Designing a minibinder against a Treponema HAD family hydrolase

The binder covers a largely helical surface of a HAD family hydrolase from Treponema, where phenylalanine, leucine and isoleucine side chains lie among polar and positively charged ones. The binder itself has 88 residues and three helices.

Target sequence: MLTANIGDIQAVAFDIDGTLYKPLDLHARMMFHFFRFNQFFLQYGIVRSKIHDMGVLDDFYATQAEMLAKRIGCGIDAAKERLERIVYKGLSPFFESIPLCNHVEETFHALHDAGLKIALMSDFPPEQKGGLWGLRKYCDVLLGTETTGALKPSPHPFRVLAEKLGVSPEHILYVGNSVKYDVVGAKDAGMKAAHFEPRWRNLFGMSCRKADISFCDYRQLRKIVLQ

Starting binder sequence: MTQEERMKKIADSLKEILNILIKKIDDGDFDENVLFELMFVIALSINLIAYARRSPKGSLDKKDIEELIELLKKVEKKLEEMEKAEKQ

In silico complex, binder last:
Amino acid sequence: MLTANIGDIQAVAFDIDGTLYKPLDLHARMMFHFFRFNQFFLQYGIVRSKIHDMGVLDDFYATQAEMLAKRIGCGIDAAKERLERIVYKGLSPFFESIPLCNHVEETFHALHDAGLKIALMSDFPPEQKGGLWGLRKYCDVLLGTETTGALKPSPHPFRVLAEKLGVSPEHILYVGNSVKYDVVGAKDAGMKAAHFEPRWRNLFGMSCRKADISFCDYRQLRKIVLQ
Amino acid sequence: MTQEERMKKIADSLKEILNILIKKIDDGDFDENVLFELMFVIALSINLIAYARRSPKGSLDKKDIEELIELLKKVEKKLEEMEKAEKQ
């Protein structure tokens, strides 16, 4: 377990997908949906990958729809309708049946009781996750990066997050599962980063050296933050 | 429009996303989501190749099939190299 002195933390912000729940639990439930709309998801995946490398967009949803429309060979309104039906609304039902990672709720509860601000930030709208597994009551900020005009690892959504929290970036611990998008993105914005990693990486000393904390069990995170 | 044109477009998209995913592996940006994307794209690639072999009329050009196979082999090699690096 990589442990560094993280200093005075006033807020803890969490990625959602792959961080609060395990990616395989989602993938197993939505495999049929992906293959049912396989050509759509093929083109969508390419569009999203390209947007991750773009700067701050004036109108994220319009740009995404235009790029997708061009690839699919349809009108922009048709692309917007498909995005809404297949992705934003279409994936939402699958989250209701996915269990949280162990000890997430009790960790949020403990952080909340300790007076820390809690945020969720995701490259997808947090609203897609419905009731957020009962975690909403602990959260001070819910932010979809798309609404800021850029996706992770751009520093822009991280700066918007810090502004909404009212906390200087160096006092924010950002928790995520992606080294590039979460750890590097948060560190580039001046935040502290905690990497949620598979247990085997932690046990074999293969933890991300770019993160201030590496953990595979939310009780470890709680202990470090609340010391 | 034509069957051949549709299959060509699908093959080109599969090659494009395979190259994107290979770059993610090279950049060290590999996690369970990238793994899932690889499995999805590999399944689609194999399916396209199998369909092309069964349906030569309007089927995929041999060159496109060969290029897809080469990218799949490249992915396999990258995963083997990454597994070795993690064990060492």

All structures and binding effects described here are computed predictions, not measurements. Each variant makes one edit to the best design so far and is compared with that design.

1. Is this binder improved by changing isoleucine 10 to threonine? It appears so, and the predicted gain is large. In the binder's first helix, Ile10 rests against the target's Gln39, whereas threonine forms a hydrogen bond with it. A polar side chain probably suits this amide neighbour better than a purely hydrophobic one. The edit is carried forward.

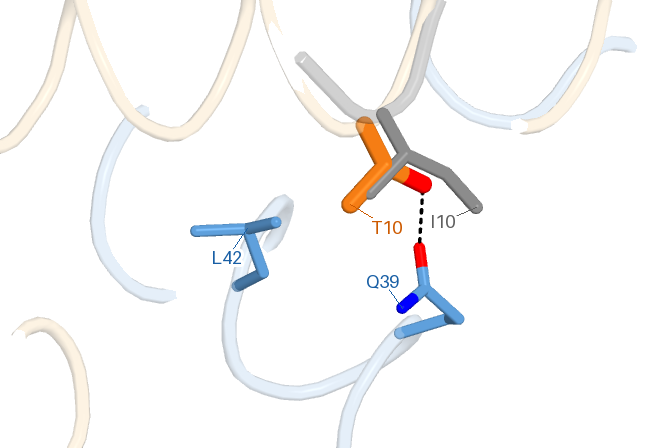
Binder isoleucine 10 (gray) to threonine (orange), with the target's Gln39 and Leu42 in blue. Only one of the repeated predictions is pictured each time, with dashes for its possible hydrogen bonds; the discussion ignores those that don't recur across predictions.

2. Is binding preserved in the glutamate 86 to alanine variant? Yes, predicted binding is essentially preserved. Glu86, in the binder's third helix, only grazes the target's Asn202, while alanine lies against the target's Phe204. Trading a charge for this small hydrophobic contact brings no clear benefit, so glutamate stays.

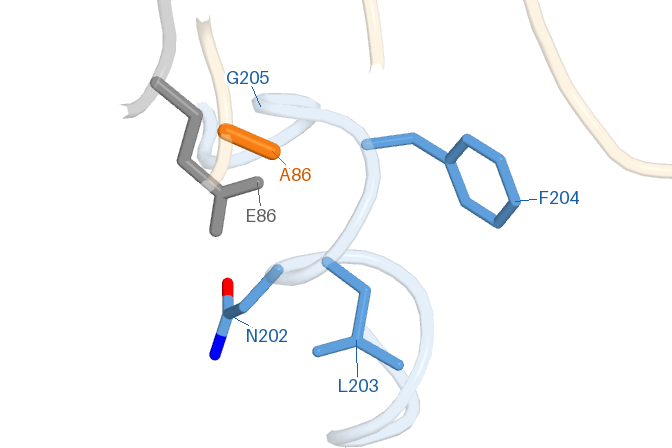
Binder glutamate 86 to alanine, with target residues Asn202, Leu203, Phe204 and Gly205.

3. Does changing phenylalanine 36 to tyrosine reduce the binder's affinity? No, predicted affinity stays about the same. From the second helix, Phe36 contacts the target's His27, Met31 and Phe34; tyrosine meets Pro23, Leu24 and His27. Elsewhere, binder Glu86 gains contact with target Leu203. One set of contacts seems to substitute for the other, and phenylalanine is retained.

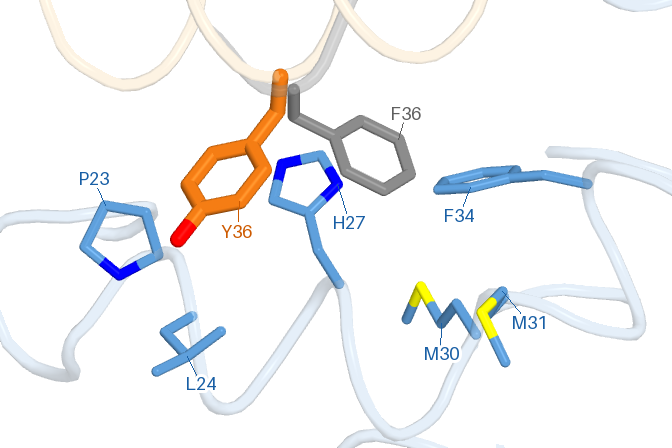
Binder phenylalanine 36 to tyrosine, with target residues Pro23, Leu24, His27, Met31 and Phe34.

4. Does the binder benefit from changing lysine 9 to arginine? It appears not; modelled binding hardly moves. Both side chains reach from the first helix to hydrogen bond with the backbone of the target's Arg71 and Ile72. They are long, positively charged donors that apparently do the same job, and lysine stays.

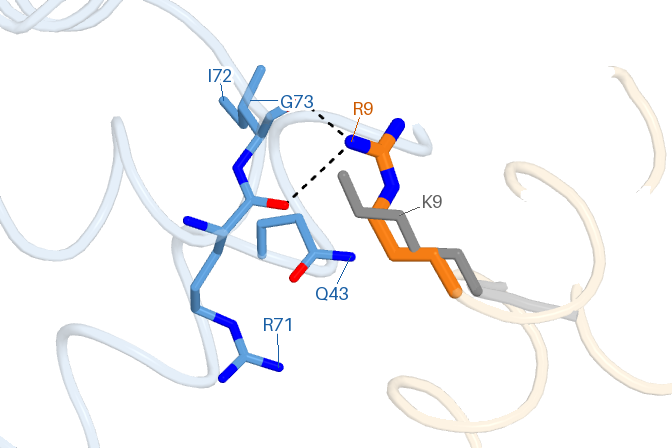
Binder lysine 9 to arginine, with target residues Gln43, Arg71, Ile72 and Gly73.

5. Does binding hold up in the serine 13 to tryptophan variant? No, it is predicted to fall sharply. Ser13, in the first helix, fits against the target's Leu42 and hydrogen bonds to its Gln43. The tryptophan variant cannot be placed reliably, so its contacts are unknown. A plausible reading is that the bulky ring lacks room and also sacrifices serine's bond. Serine is kept.

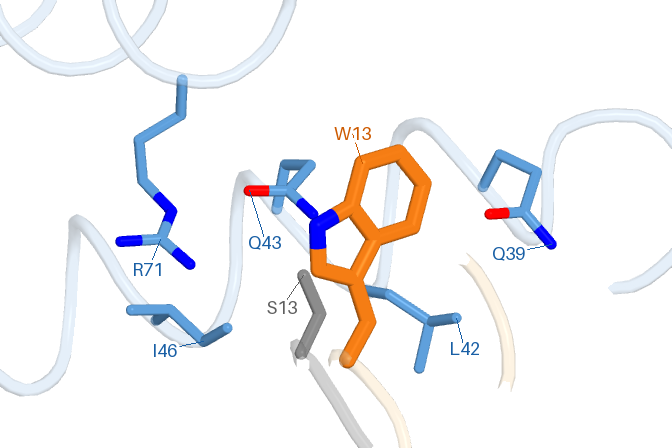
Binder serine 13 to tryptophan, with target residues Gln39, Leu42, Gln43 and Ile46.

6. Does changing isoleucine 17 to methionine lower affinity for the target? No, it raises the predicted affinity. In the first helix of the best design so far, Ile17 touches the target's Ile46; methionine reaches Leu42 and Gly45 as well. Binder Ile20 also gains contact with target Ile46, and binder Glu86 with target Phe204. An unbranched side chain may settle more easily between the helices, so the added packing need not be the cause. This edit is carried forward.

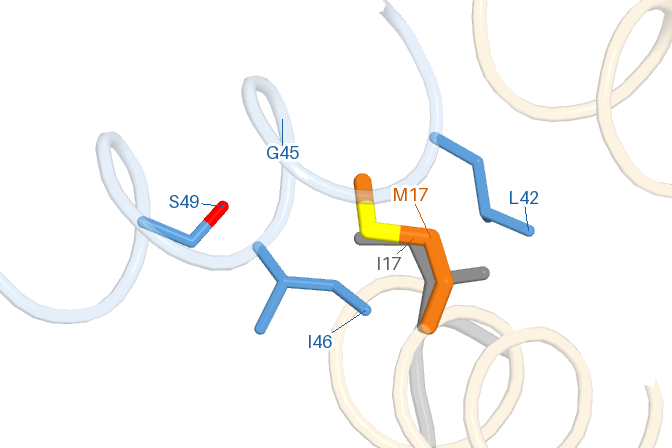
Binder isoleucine 17 to methionine, with target residues Leu42, Gly45, Ile46 and Ser49.

7. Is the binder improved by changing glutamate 16 to methionine? It appears not; predicted binding worsens. Glu16, in the first helix, leans on the target's Ile46 and forms salt bridges with its Lys50 and Arg71. Methionine keeps the Ile46 contact but cannot pair with those charges, and binder Ile20 loses touch with target Ile46. The missing salt bridges are the likeliest cost, and glutamate stays.

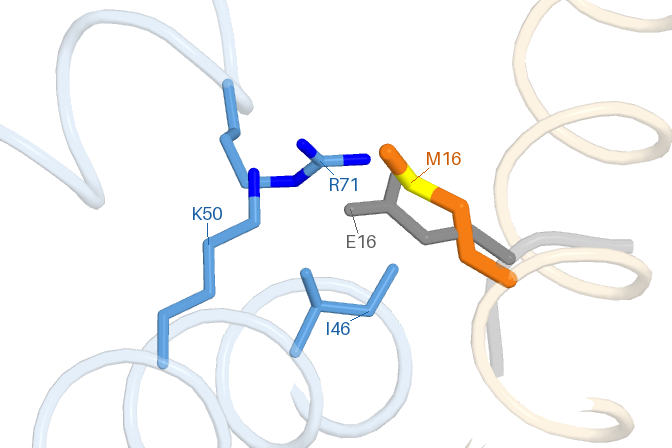
Binder glutamate 16 to methionine, with target residues Ile46, Lys50 and Arg71.

8. Is binding maintained in the glutamate 32 to glutamine variant? Yes, it is computed to be much the same. Glu32, in the second helix, lies against the target's Pro23 and Trp200 and hydrogen bonds to the latter. Glutamine, similar in shape but neutral, keeps the packing without the bond, suggesting that neither charge nor bond matters much here. The edit is not adopted.

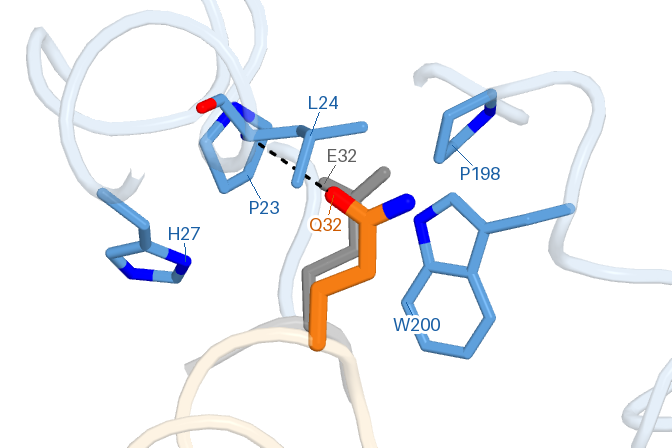
Binder glutamate 32 to glutamine, with target residues Pro23, His27 and Trp200.

9. Does changing lysine 9 to tryptophan reduce affinity? No, it leaves the expected affinity about as it is. Tryptophan keeps a hydrogen bond to the backbone of target Arg71, loses the one to Ile72, and spreads over the target's Gln39, Gln43, Arg71 and Ile72. There seems to be room for a large ring, but no net reward for it. Lysine remains.

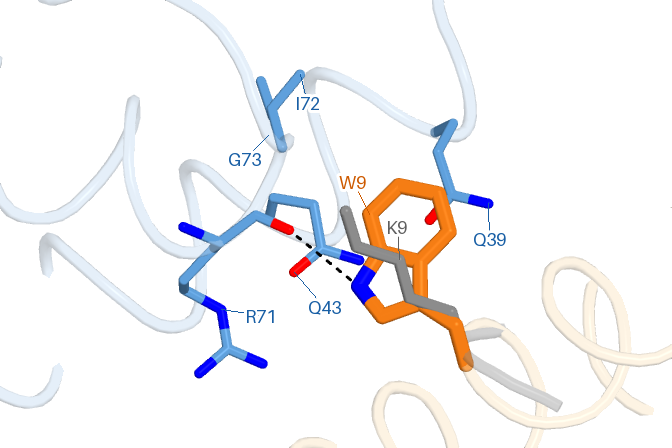
Binder lysine 9 to tryptophan, with target residues Gln39, Gln43, Arg71 and Ile72.

10. Is the design helped by changing lysine 9 to glutamate? It appears not; the prediction is essentially unchanged. Reversing the charge removes the hydrogen bonds to the target's Arg71 and Ile72 and leaves no stable contact. Together with the arginine and tryptophan variants, this implies that those bonds contribute little, perhaps because water can satisfy the same backbone groups. Lysine is again retained.

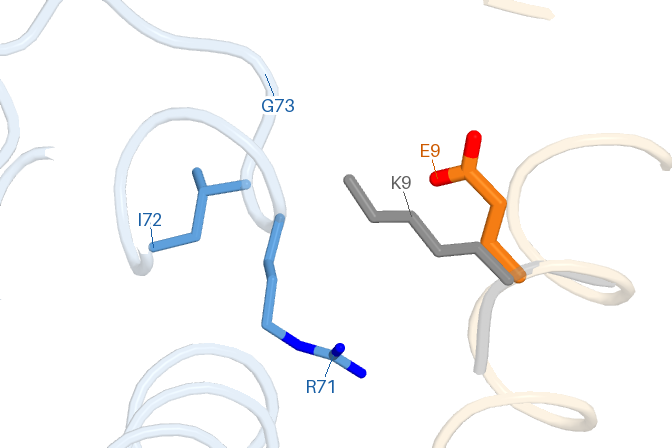
Binder lysine 9 to glutamate, with target residues Arg71, Ile72 and Gly73.

11. Is binding preserved in the methionine 17 to serine variant? Yes, modelled binding is about level. Serine still touches the target's Ile46 but gives up Leu42 and Gly45, while binder Lys24 gains a hydrogen bond to target Ser49. That bond may offset the lost packing, or the earlier gain may have come mainly from removing the branched isoleucine. Methionine stays.

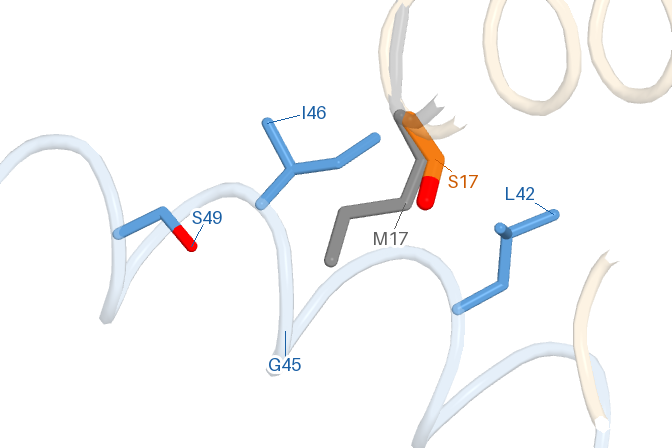
Binder methionine 17 to serine, with target residues Leu42, Gly45, Ile46 and Ser49.

12. Does changing glutamate 86 to valine cost the binder affinity? No, computed affinity is about the same. In the best design so far, Glu86 lies along the target's Leu203, Phe204 and Gly205, and valine keeps the Leu203 and Phe204 contacts. As with alanine, a hydrophobic side chain offers no evident advantage despite its hydrophobic neighbours. Glutamate is kept.

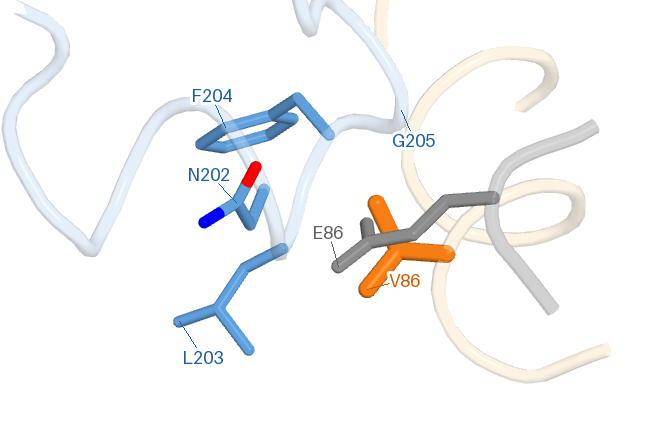
Binder glutamate 86 to valine, with target residues Asn202, Leu203, Phe204 and Gly205.

13. Is this binder improved by changing isoleucine 20 to methionine? It appears not; binding is predicted to weaken. Ile20, in the first helix, sits against the target's Ile46 and Ser49. Methionine contacts target Lys50 instead, and binder Met17 loses its contact with target Leu42. The more compact isoleucine probably fits this spot better and supports nearby packing, and it is retained.

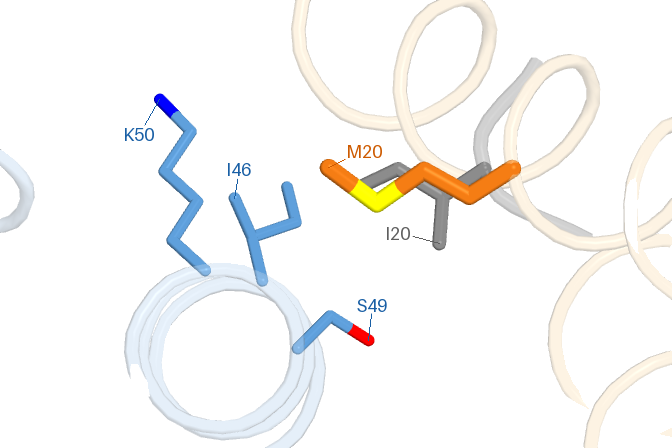
Binder isoleucine 20 to methionine, with target residues Ile46, Ser49 and Lys50.

14. Does binding hold up in the glutamate 37 to asparagine variant? Yes, the predicted strength is essentially preserved. Neither side chain at this second-helix position makes lasting contact with the target, which may explain the tolerance. Elsewhere, binder Thr10 gains packing against target Gln39, binder Lys24 gains a hydrogen bond to target Tyr181, and binder Glu32 loses packing against target Trp200. The edit is not carried forward.

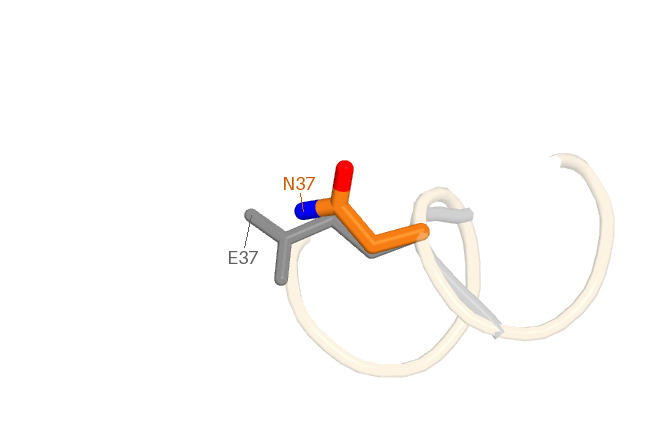
Binder glutamate 37 to asparagine, with no target residue near enough to be drawn.

15. Does changing aspartate 31 to histidine reduce affinity? No, predicted affinity is left about where it was. Asp31, in a binder loop, only brushes the target's Ser178, Trp200 and Arg201, whereas histidine settles against Ser178. Binder Asp29 gains hydrogen bonds to target Ser178 and the backbone of Val179, and binder Asn33 meets target Pro23. The contacts do not explain why these additions bring no gain. Aspartate stays.

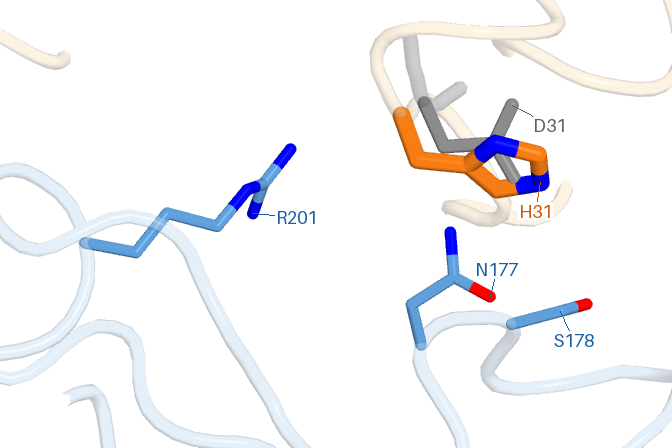
Binder aspartate 31 to histidine, with target residues Asn177, Ser178 and Arg201.

16. Does the binder benefit from changing threonine 10 to arginine? It appears not; modelled binding barely changes. Arginine lies against the target's Gln39 without threonine's hydrogen bond, and binder Glu86 loses contact with target Phe204. That bond therefore seems dispensable, and polarity, which arginine and threonine share, may be what sets them apart from isoleucine. Threonine is kept.

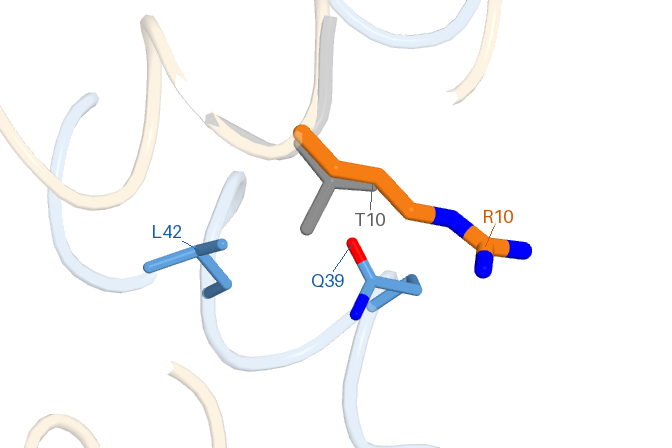
Binder threonine 10 to arginine, with target residues Gln39 and Leu42.

The best design overall combines isoleucine 10 to threonine with isoleucine 17 to methionine. It is predicted to bind far better than the starting design, and its interface is modelled with confidence.

Final binder sequence: MTQEERMKKTADSLKEMLNILIKKIDDGDFDENVLFELMFVIALSINLIAYARRSPKGSLDKKDIEELIELLKKVEKKLEEMEKAEKQ

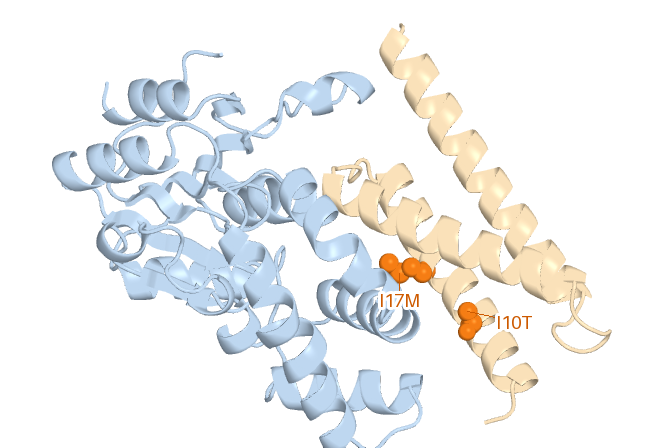
The whole final complex, with the target in pale blue, the binder in pale orange and the side chains that differ from the start as orange spheres.

What does this target want from a binder? Among the positions varied, the predictions respond most to the binder's first helix, which runs along the target from Gln39 to Lys50. They favor a polar residue such as threonine or arginine at binder position 10, a small serine at 13, a glutamate at 16 to pair with the target's Lys50 and Arg71, and a compact hydrophobic isoleucine at 20. At 17 they favor methionine over isoleucine, with serine doing about as well as methionine.

In the modelled complex, the second helix supplies aromatic packing: binder Phe36 meets the target's His27, Met30 and Phe34, and binder Phe40 meets its Phe34, Phe35, Asn38 and Phe41. Tyrosine is tolerated at 36, while the needs of position 40 are untested. Binder positions 9, 31, 32, 37 and 86 accept the substitutions tried with little predicted effect, even when contacts appear or vanish. The predictions argue against isoleucine at 10 or 17, a bulky ring at 13, loss of the negative charge at 16, and methionine at 20.